Client: The target is an RNA polymerase sigma-70 region 4 domain-containing protein, or possibly one domain of it: MSKEILKINSFFKSALKHEVEQVKEKIVLSERQEKIFDMFYIKKVDIGFIADSLYVSVSVINEELKSIRKKVLKVI

The starting binder is a nanobody, numbered sequentially rather than by an antibody scheme: QVQLQESGGGLVQAGGSLRLSCAASGSISGMKWLGWYRQAPGKQRELVAVIYGEDIAYADSVKGRFTISRDNAKNTVYLQMDSLRPEDTAVYYCNADDLRSPEGDYWGQGTQVTVSS

Co-folded model of the target and the binder:
């Protein structure tokens, strides 16, 4: 597991809801990325549900999560 | 502060229908997240249905049987449950979240749904 992934996982494991929301306020997300961020990091929805709700594959959700993580790493 | 109160639970035979209501003490029109969750004994609470902004999504286990809806004028969220099965037996919880403030995440007390065979 990369050092960057470990940092992301550690942050979200212990973060309070308001801390997660503060990170969201500091980054620029596309409309789809905002939905994914809200569902995955704030509401803790499983990735299969998210993919189904957005009518895309799990692979697409994972690619968007990679992009989101790069943005999150710049502010945590 | 918004208070949520679920109603409409009860005992029903398999194949039957129930309509759950979630009445809010304040406006729900600003809530980006309106969801129904359920928790069966010994299981983790799971998301069943959600209105996220203008989008609606369902858990696979309830697609085609359950319908979530909202009435902003009445500040109420509904879950219509058709073709009920014993595995739908759970306490059902309403959740409303504005996704913008730490105090903007609201939960109801839950309503019991029991489906007998």
């Amino acid at each position: 597991m990369s050092k960057e992934i470990l940092k992301i996982n550690s942050f979200f494991k212990s973060a309070l809801k308001h801390e997660v929301e503060q990170v969201k306020e500091k980054i620029v997300l596309s409309e789809r990325q905002e939905k994914i961020f809200d569902m995955f990091y704030i509401k803790k929805v499983d990735i299969g549900f998210i993919a189904d709700s957005l009518y895309v594959s799990v692979s697409v959700i994972n690619e968007e999560l990679k992009s989101i993580r790069k943005k999150v790493l710049k502010v945590i | 502060q918004v208070q949520l109160q679920e109603s409409g639970g009860g005992l029903v035979q398999a194949g039957g229908s129930l309509r759950l209501s979630c009445a809010a003490s304040g406006s729900i029109s600003g809530m980006k997240w309106l969801g129904w969750y359920r928790q069966a004994p010994g299981k983790q609470r799971e998301l069943v249905a959600v209105i996220y902004g203008e989008d609606i999504a369902y858990a696979d286990s309830v697609k085609g049987r359950f319908t979530i809806s909202r009435d902003n004028a009445k500040n109420t969220v509904y879950l219509q449950m058709d073709s009920l099965r014993p595995e739908d037996t759970a306490v059902y919880y309403c959740n409303a979240d504005d996704l913008r403030s730490p105090e903007g995440d609201y939960w109801g007390q839950g309503t019991q749904v029991t489906v007998s065979s």

Where do they meet?

Consultant: On a mostly helical target surface, with a charged stretch including Lys17, Glu21, Lys35, Asp38 and Lys43, and a hydrophobic patch around Met39, Val45 and Phe49. All three binder CDR loops and some framework residues make contact. The structures are predictions and every outcome is computed from them, with nothing measured in a lab. Each variant is compared with the parent, the best design so far.

Client: What about changing aspartate 55 to asparagine and glutamate 103 to glycine together? Asp55 in CDR2 forms a salt bridge with target Lys35, while Glu103 in CDR3 has no lasting contact.

Consultant: The pair ranks higher and becomes the parent. Asn55 hydrogen-bonds to target Lys35 and the Ser53 backbone, and Gly103 grazes target Glu21. Binder Ser101 and Asp105 settle against target Glu21 and Lys17 respectively, while Pro102 leaves target His18. A new hydrogen bond or a less acidic CDR3 might help, but neither replacement can take sole credit.

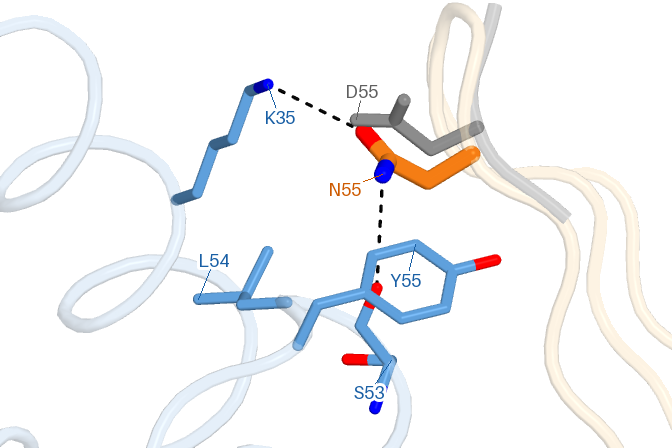
Aspartate 55 to asparagine near target Lys35, Ser53, Leu54 and Tyr55, with the old side chain gray, the new one orange and target residues blue. In every panel, a dashed line is a polar contact in that particular model; the text counts only contacts that most of the models share.

Client: And leucine 99 to isoleucine? This CDR3 residue rests against target Asp38, Ile42 and Lys43, and its backbone hydrogen-bonds to Lys24.

Consultant: The calculation disfavors it. Ile99 keeps the packing partners but loses the hydrogen bond, and binder Asp105 stops packing against target Lys17. Branching next to the backbone may suit this loop less well.

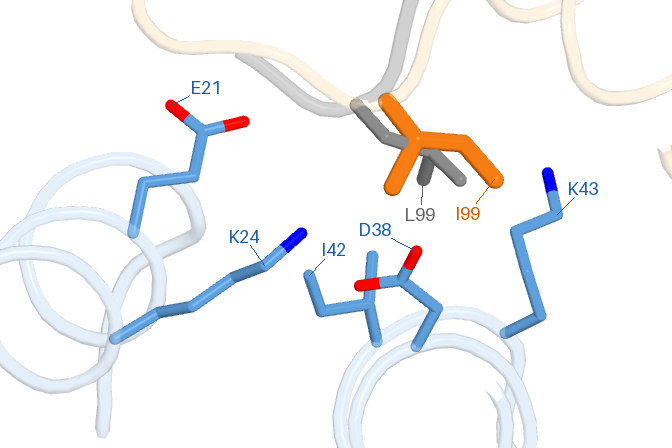
Leucine 99 to isoleucine among target Glu21, Lys24, Asp38, Ile42 and Lys43.

Client: What about alanine 57 to glycine, where CDR2 lies against target Phe49 and Ser53?

Consultant: This is predicted to improve binding, and Gly57 joins the parent. It only brushes those residues, but binder Asn55 now packs against target Leu54. Removing the methyl group may let the loop settle more comfortably.

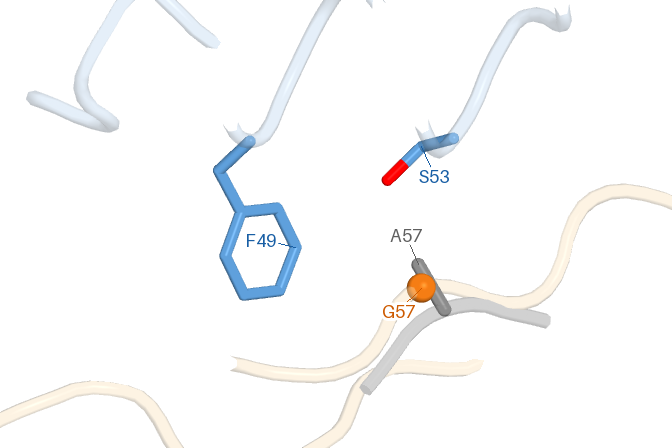
Alanine 57 to glycine beside target Phe49 and Ser53.

Client: Suppose we combine glutamate 54 to histidine with glycine 57 to leucine. Glu54 in CDR2 pairs with target Lys35 and lies near the like-charged Glu31, while Gly57 skims Phe49 and Ser53.

Consultant: That variant underperforms in silico. His54 finds no stable partner, and Leu57 presses against target Phe49 and Ser53. Despite gains elsewhere, binder Leu47 loses target Val45, Val50 loses target Phe49, and Asn55 loses its bond to target Ser53. Leucine may wedge the surfaces apart, although histidine could contribute too.

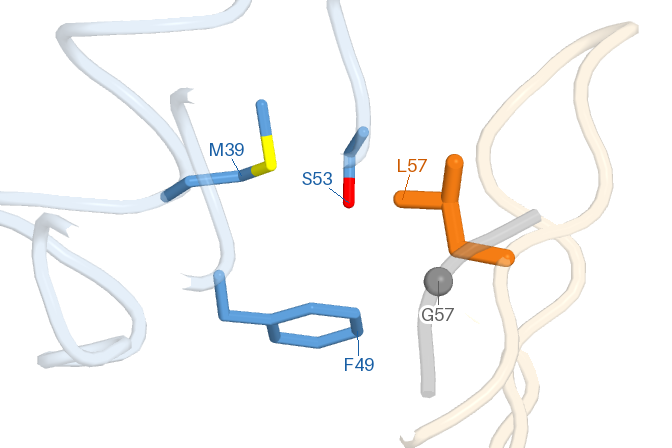
Glycine 57 to leucine beside target Met39, Phe49 and Ser53.

Client: How does leucine 99 to tyrosine fare at the spot against target Asp38, Ile42 and Lys43?

Consultant: It ranks far lower. Tyr99 touches the same residues, but binder Ser101 leaves target Glu21, and Asp105 loses its salt bridge to target Lys17. The large ring probably displaces the rest of CDR3.

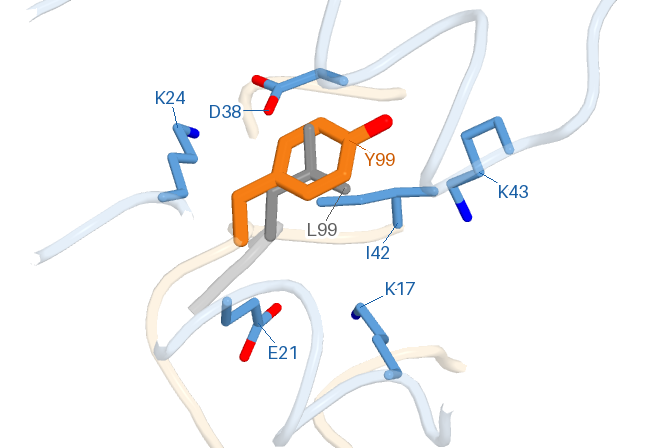
Leucine 99 to tyrosine among target Lys17, Glu21, Lys24, Asp38, Ile42 and Lys43.

Client: And tyrosine 58 to isoleucine? Tyr58 in CDR2 only grazes target Phe49.

Consultant: The ranking hardly moves, so the parent stays. Ile58 makes equally light contact, and binder Leu99 regains its backbone bond to target Lys24. The ring seems to contribute little.

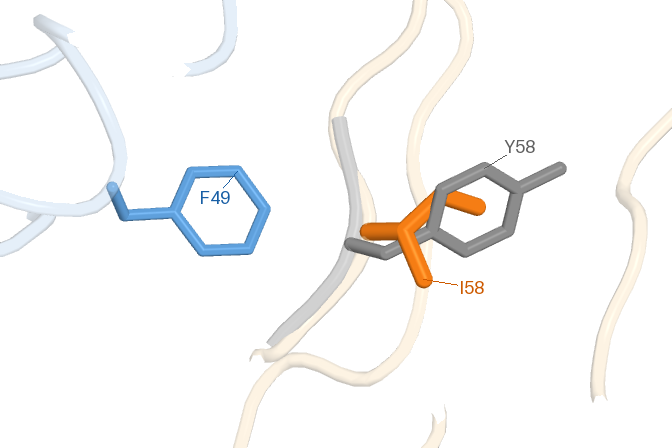
Tyrosine 58 to isoleucine near target Phe49.

Client: What about glutamate 54 to aspartate, shortening the side chain that pairs with target Lys35 near Glu31?

Consultant: Predicted binding is essentially unchanged. Asp54 has no persistent contact, so the salt bridge goes along with the nearby like charge. Perhaps attraction and repulsion roughly cancel.

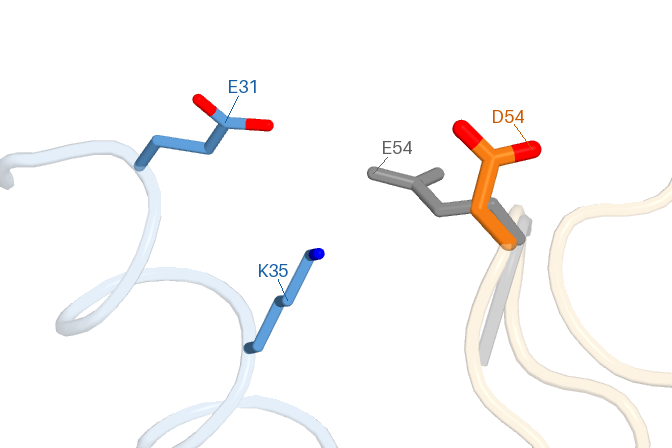
Glutamate 54 to aspartate near target Glu31 and Lys35.

Client: Then glutamate 54 to lysine, reversing the charge beside target Glu31 and Lys35?

Consultant: The calculation has no preference. Lys54 engages neither consistently, while binder Leu99 again bonds to target Lys24. Charge at this position appears to matter little, and Glu54 stays.

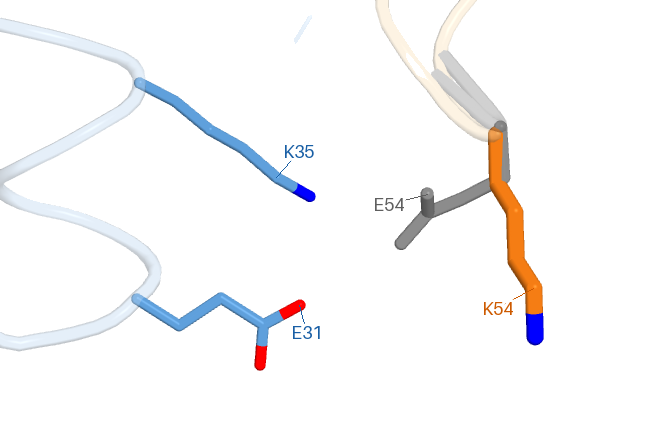
Glutamate 54 to lysine near target Glu31 and Lys35.

Client: Asp105 in CDR3 forms salt bridges with target Lys17 and Lys43. What happens with aspartate 105 to phenylalanine?

Consultant: It ranks level with the parent and is not kept. Phe105 gives up both bridges and lies against target Lys17, and the bond from binder Leu99 to target Lys24 appears. Packing along lysine's hydrocarbon stem may compensate, or the bridges may be worth little.

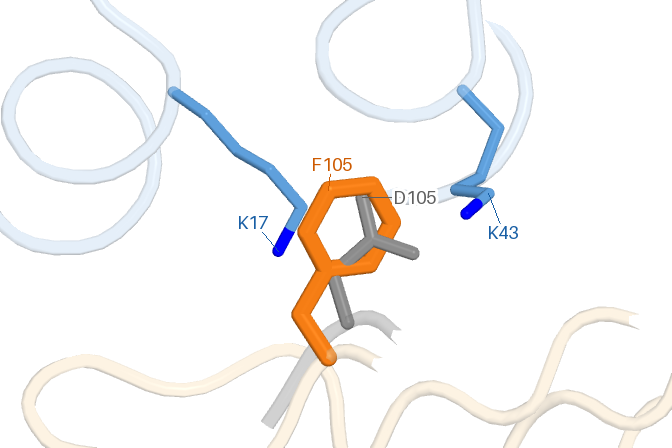
Aspartate 105 to phenylalanine near target Lys17 and Lys43.

Client: What about tyrosine 58 to valine, at that glancing contact with target Phe49?

Consultant: The two perform alike in silico. Val58 also just brushes Phe49, suggesting that this position is too peripheral for size to matter much.

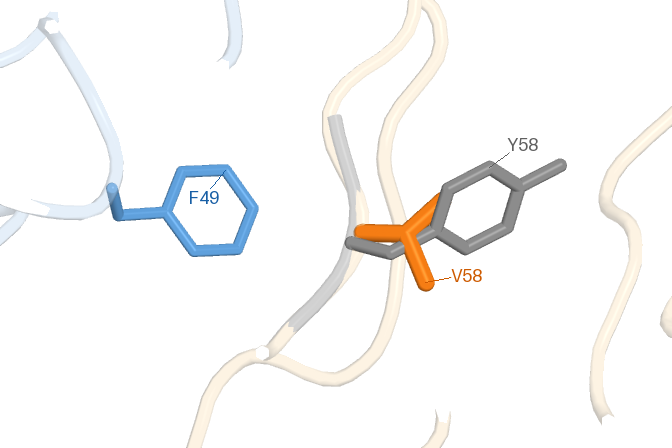
Tyrosine 58 to valine near target Phe49.

Client: In CDR1, Lys32 forms a salt bridge with target Glu34 but sits near the positive Lys24. How about lysine 32 to tyrosine?

Consultant: It is predicted to impair binding. Tyr32 makes only slight contact with target Lys35. Binder Asn55 also leaves target Leu54, and Asp105 loses its bridge to target Lys17. The attraction to Glu34 probably outweighs the repulsion from Lys24.

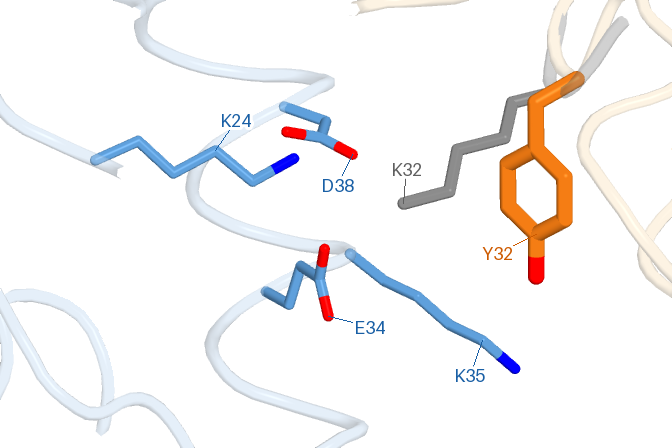
Lysine 32 to tyrosine among target Lys24, Glu34, Lys35 and Asp38.

Client: And aspartate 97 to leucine? Asp97 in CDR3 bridges target Lys17 and Lys43, with the like-charged Glu21 nearby.

Consultant: The calculation strongly disfavors it. Leu97 merely rests against target Lys43, while binder Leu99 loses that lysine and Ser101 loses target Glu21. The carboxylate likely anchors the loop between the lysines, which a hydrocarbon cannot do.

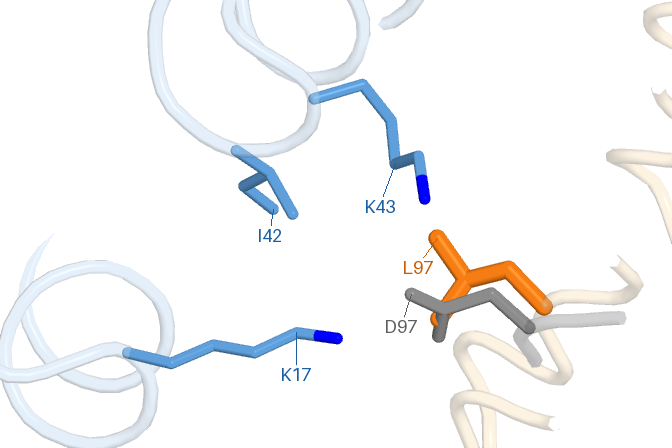
Aspartate 97 to leucine near target Lys17, Ile42 and Lys43.

Client: What if we go back, asparagine 55 to aspartate? Asn55 hydrogen-bonds to target Lys35 and the Ser53 backbone, and packs against Leu54.

Consultant: The rank is about the same, and Asn55 stays. Asp55 restores the salt bridge to target Lys35 and keeps Leu54, but loses the Ser53 bond. This hints that Gly103 mattered in the earlier pair, though the parent has since changed.

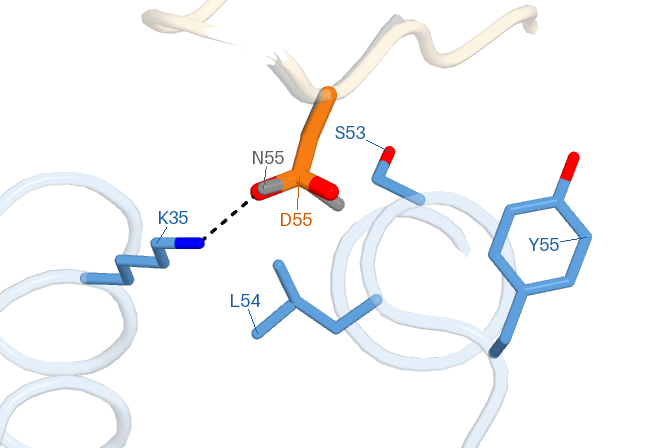
Asparagine 55 to aspartate near target Lys35, Ser53, Leu54 and Tyr55.

Client: How does leucine 99 to isoleucine do now that the parent has Gly57? Leu99 still contacts target Asp38, Ile42 and Lys43.

Consultant: Again it underperforms in silico. This time Ile99 loses target Lys43, and binder Ser101 leaves target Glu21. With the tyrosine result, this suggests that the site selects for leucine's shape as well as hydrophobicity.

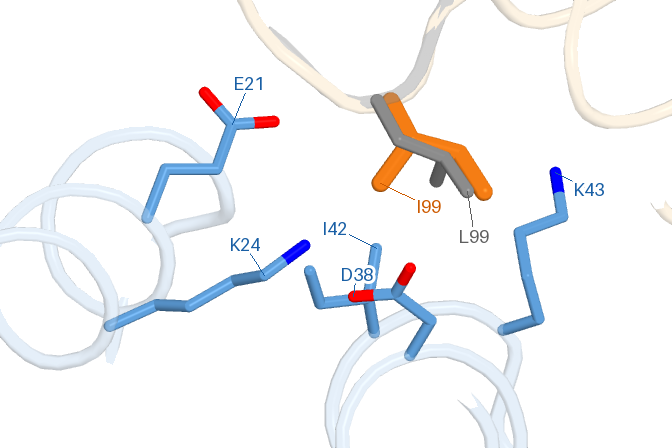
Leucine 99 to isoleucine among target Glu21, Lys24, Asp38, Ile42 and Lys43.

Client: What about proline 102 to leucine? In the parent, this CDR3 residue has no regular contact with the target.

Consultant: The calculation favors it, making this variant the parent. Leu102 has no regular contact either, but binder Ser101 gains packing on target Gln22 and a backbone hydrogen bond to Glu25, and binder Leu99 bonds to target Lys24. Removing proline's constraint may let its neighbors fit better.

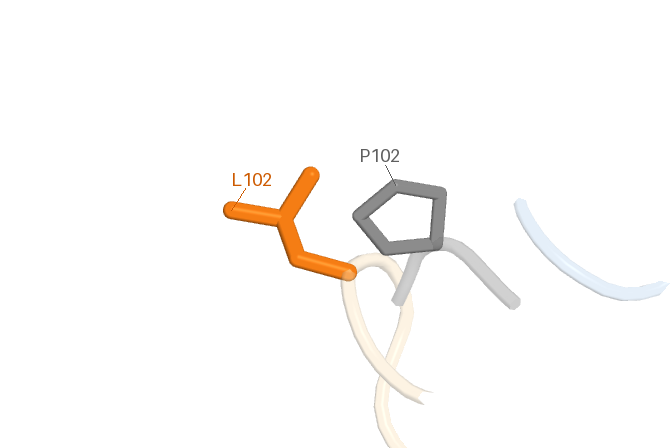
Proline 102 to leucine, with no target residue close enough to be drawn.

Client: And alanine 59 to leucine, where CDR2 lightly touches target Phe49?

Consultant: There is no appreciable change in predicted binding, so Ala59 remains. Leu59 still only skims Phe49, though binder Tyr52 picks up target Met39. The added bulk apparently finds nothing to fill.

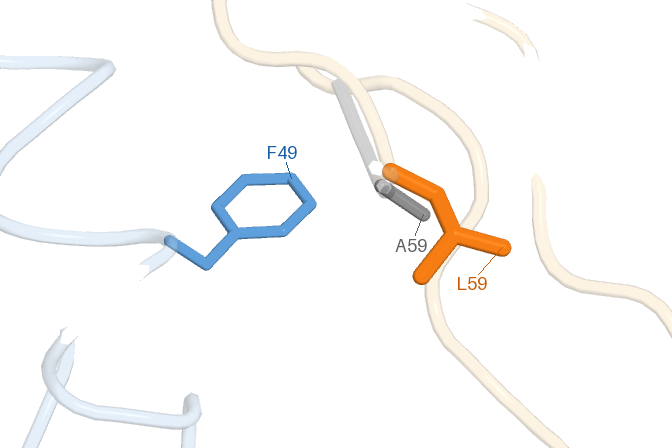
Alanine 59 to leucine near target Phe49.

Client: Asn95 in CDR3 hydrogen-bonds to target Lys43. What does asparagine 95 to glutamine do?

Consultant: It ties with the parent and is not carried forward. Gln95 keeps the bond, and binder Asp97 adds packing against the same lysine. A flexible lysine can probably meet an amide of either length.

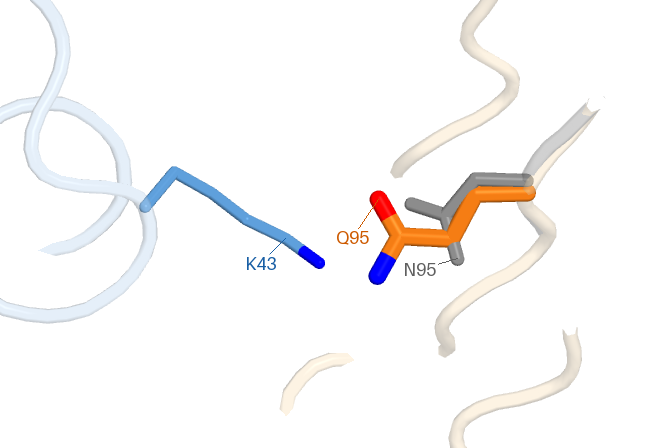
Asparagine 95 to glutamine beside target Lys43.

Client: What about tyrosine 52 to arginine? Tyr52 in CDR2 lies against target Lys35 and Asp38, and hydrogen-bonds to the latter.

Consultant: It is predicted to impair binding severely. Arg52 keeps target Lys35 and forms a salt bridge with Asp38, but no longer packs against it. Binder Leu99 loses target Lys24 and Ile42, and Ser101 loses target Gln22. The ring probably provides a fit that a flexible charge cannot, especially beside a positive lysine.

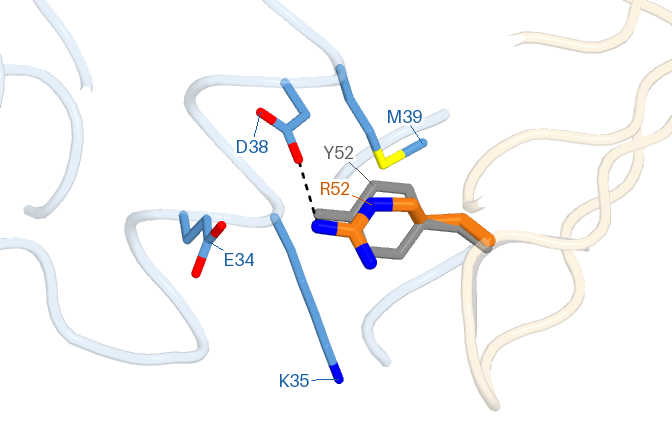
Tyrosine 52 to arginine among target Glu34, Lys35, Asp38 and Met39.

Client: And asparagine 55 to leucine, given its hydrogen bonds to target Lys35 and Ser53 and its packing on Leu54?

Consultant: The calculation is indifferent, so the parent stands. Leu55 loses both bonds and nestles against target Ser53 and Leu54. Packing seems able to stand in for polar contacts here.

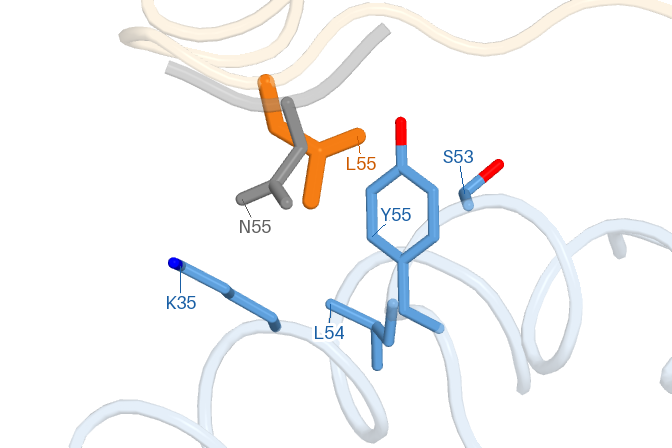
Asparagine 55 to leucine near target Lys35, Ser53, Leu54 and Tyr55.

Client: Which design is best overall?

Consultant: The one carrying aspartate 55 to asparagine, alanine 57 to glycine, proline 102 to leucine and glutamate 103 to glycine. It ranks far above the start, with a confidently predicted interface: QVQLQESGGGLVQAGGSLRLSCAASGSISGMKWLGWYRQAPGKQRELVAVIYGENIGYADSVKGRFTISRDNAKNTVYLQMDSLRPEDTAVYYCNADDLRSLGGDYWGQGTQVTVSS

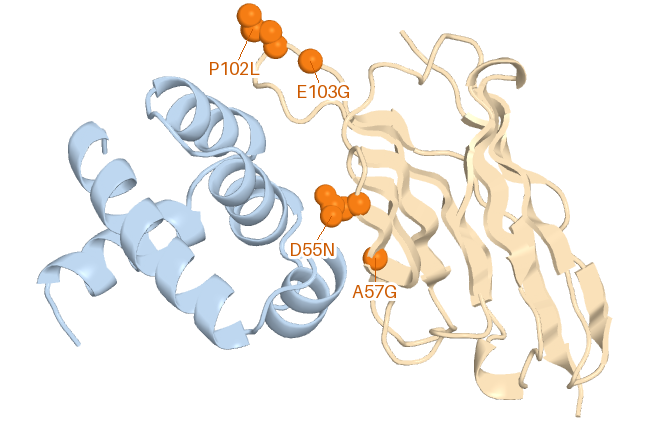
The whole final complex, with the target pale blue, the binder pale orange and side chains that differ from the start as orange spheres.

Client: So what does this target want from a binder?

Consultant: The predictions favor an acid at binder position 97 between target Lys17 and Lys43, leucine at 99 against target Asp38, Ile42 and Lys43, tyrosine at 52 against target Lys35 and Asp38, and lysine at 32 facing target Glu34. Binder Trp33, Leu47 and Val50 cover the hydrophobic patch, though their importance is untested.

Around those anchors, the calculation favors loops that seem freer to settle, with glycine at 57 and leucine in place of proline at 102. Binder positions 54, 55, 58, 59, 95 and 105 tolerate the single replacements tried, without gain. The predictions argue against isoleucine or tyrosine at 99, arginine at 52, losing the charge at 32 or 97, and probably bulk at 57.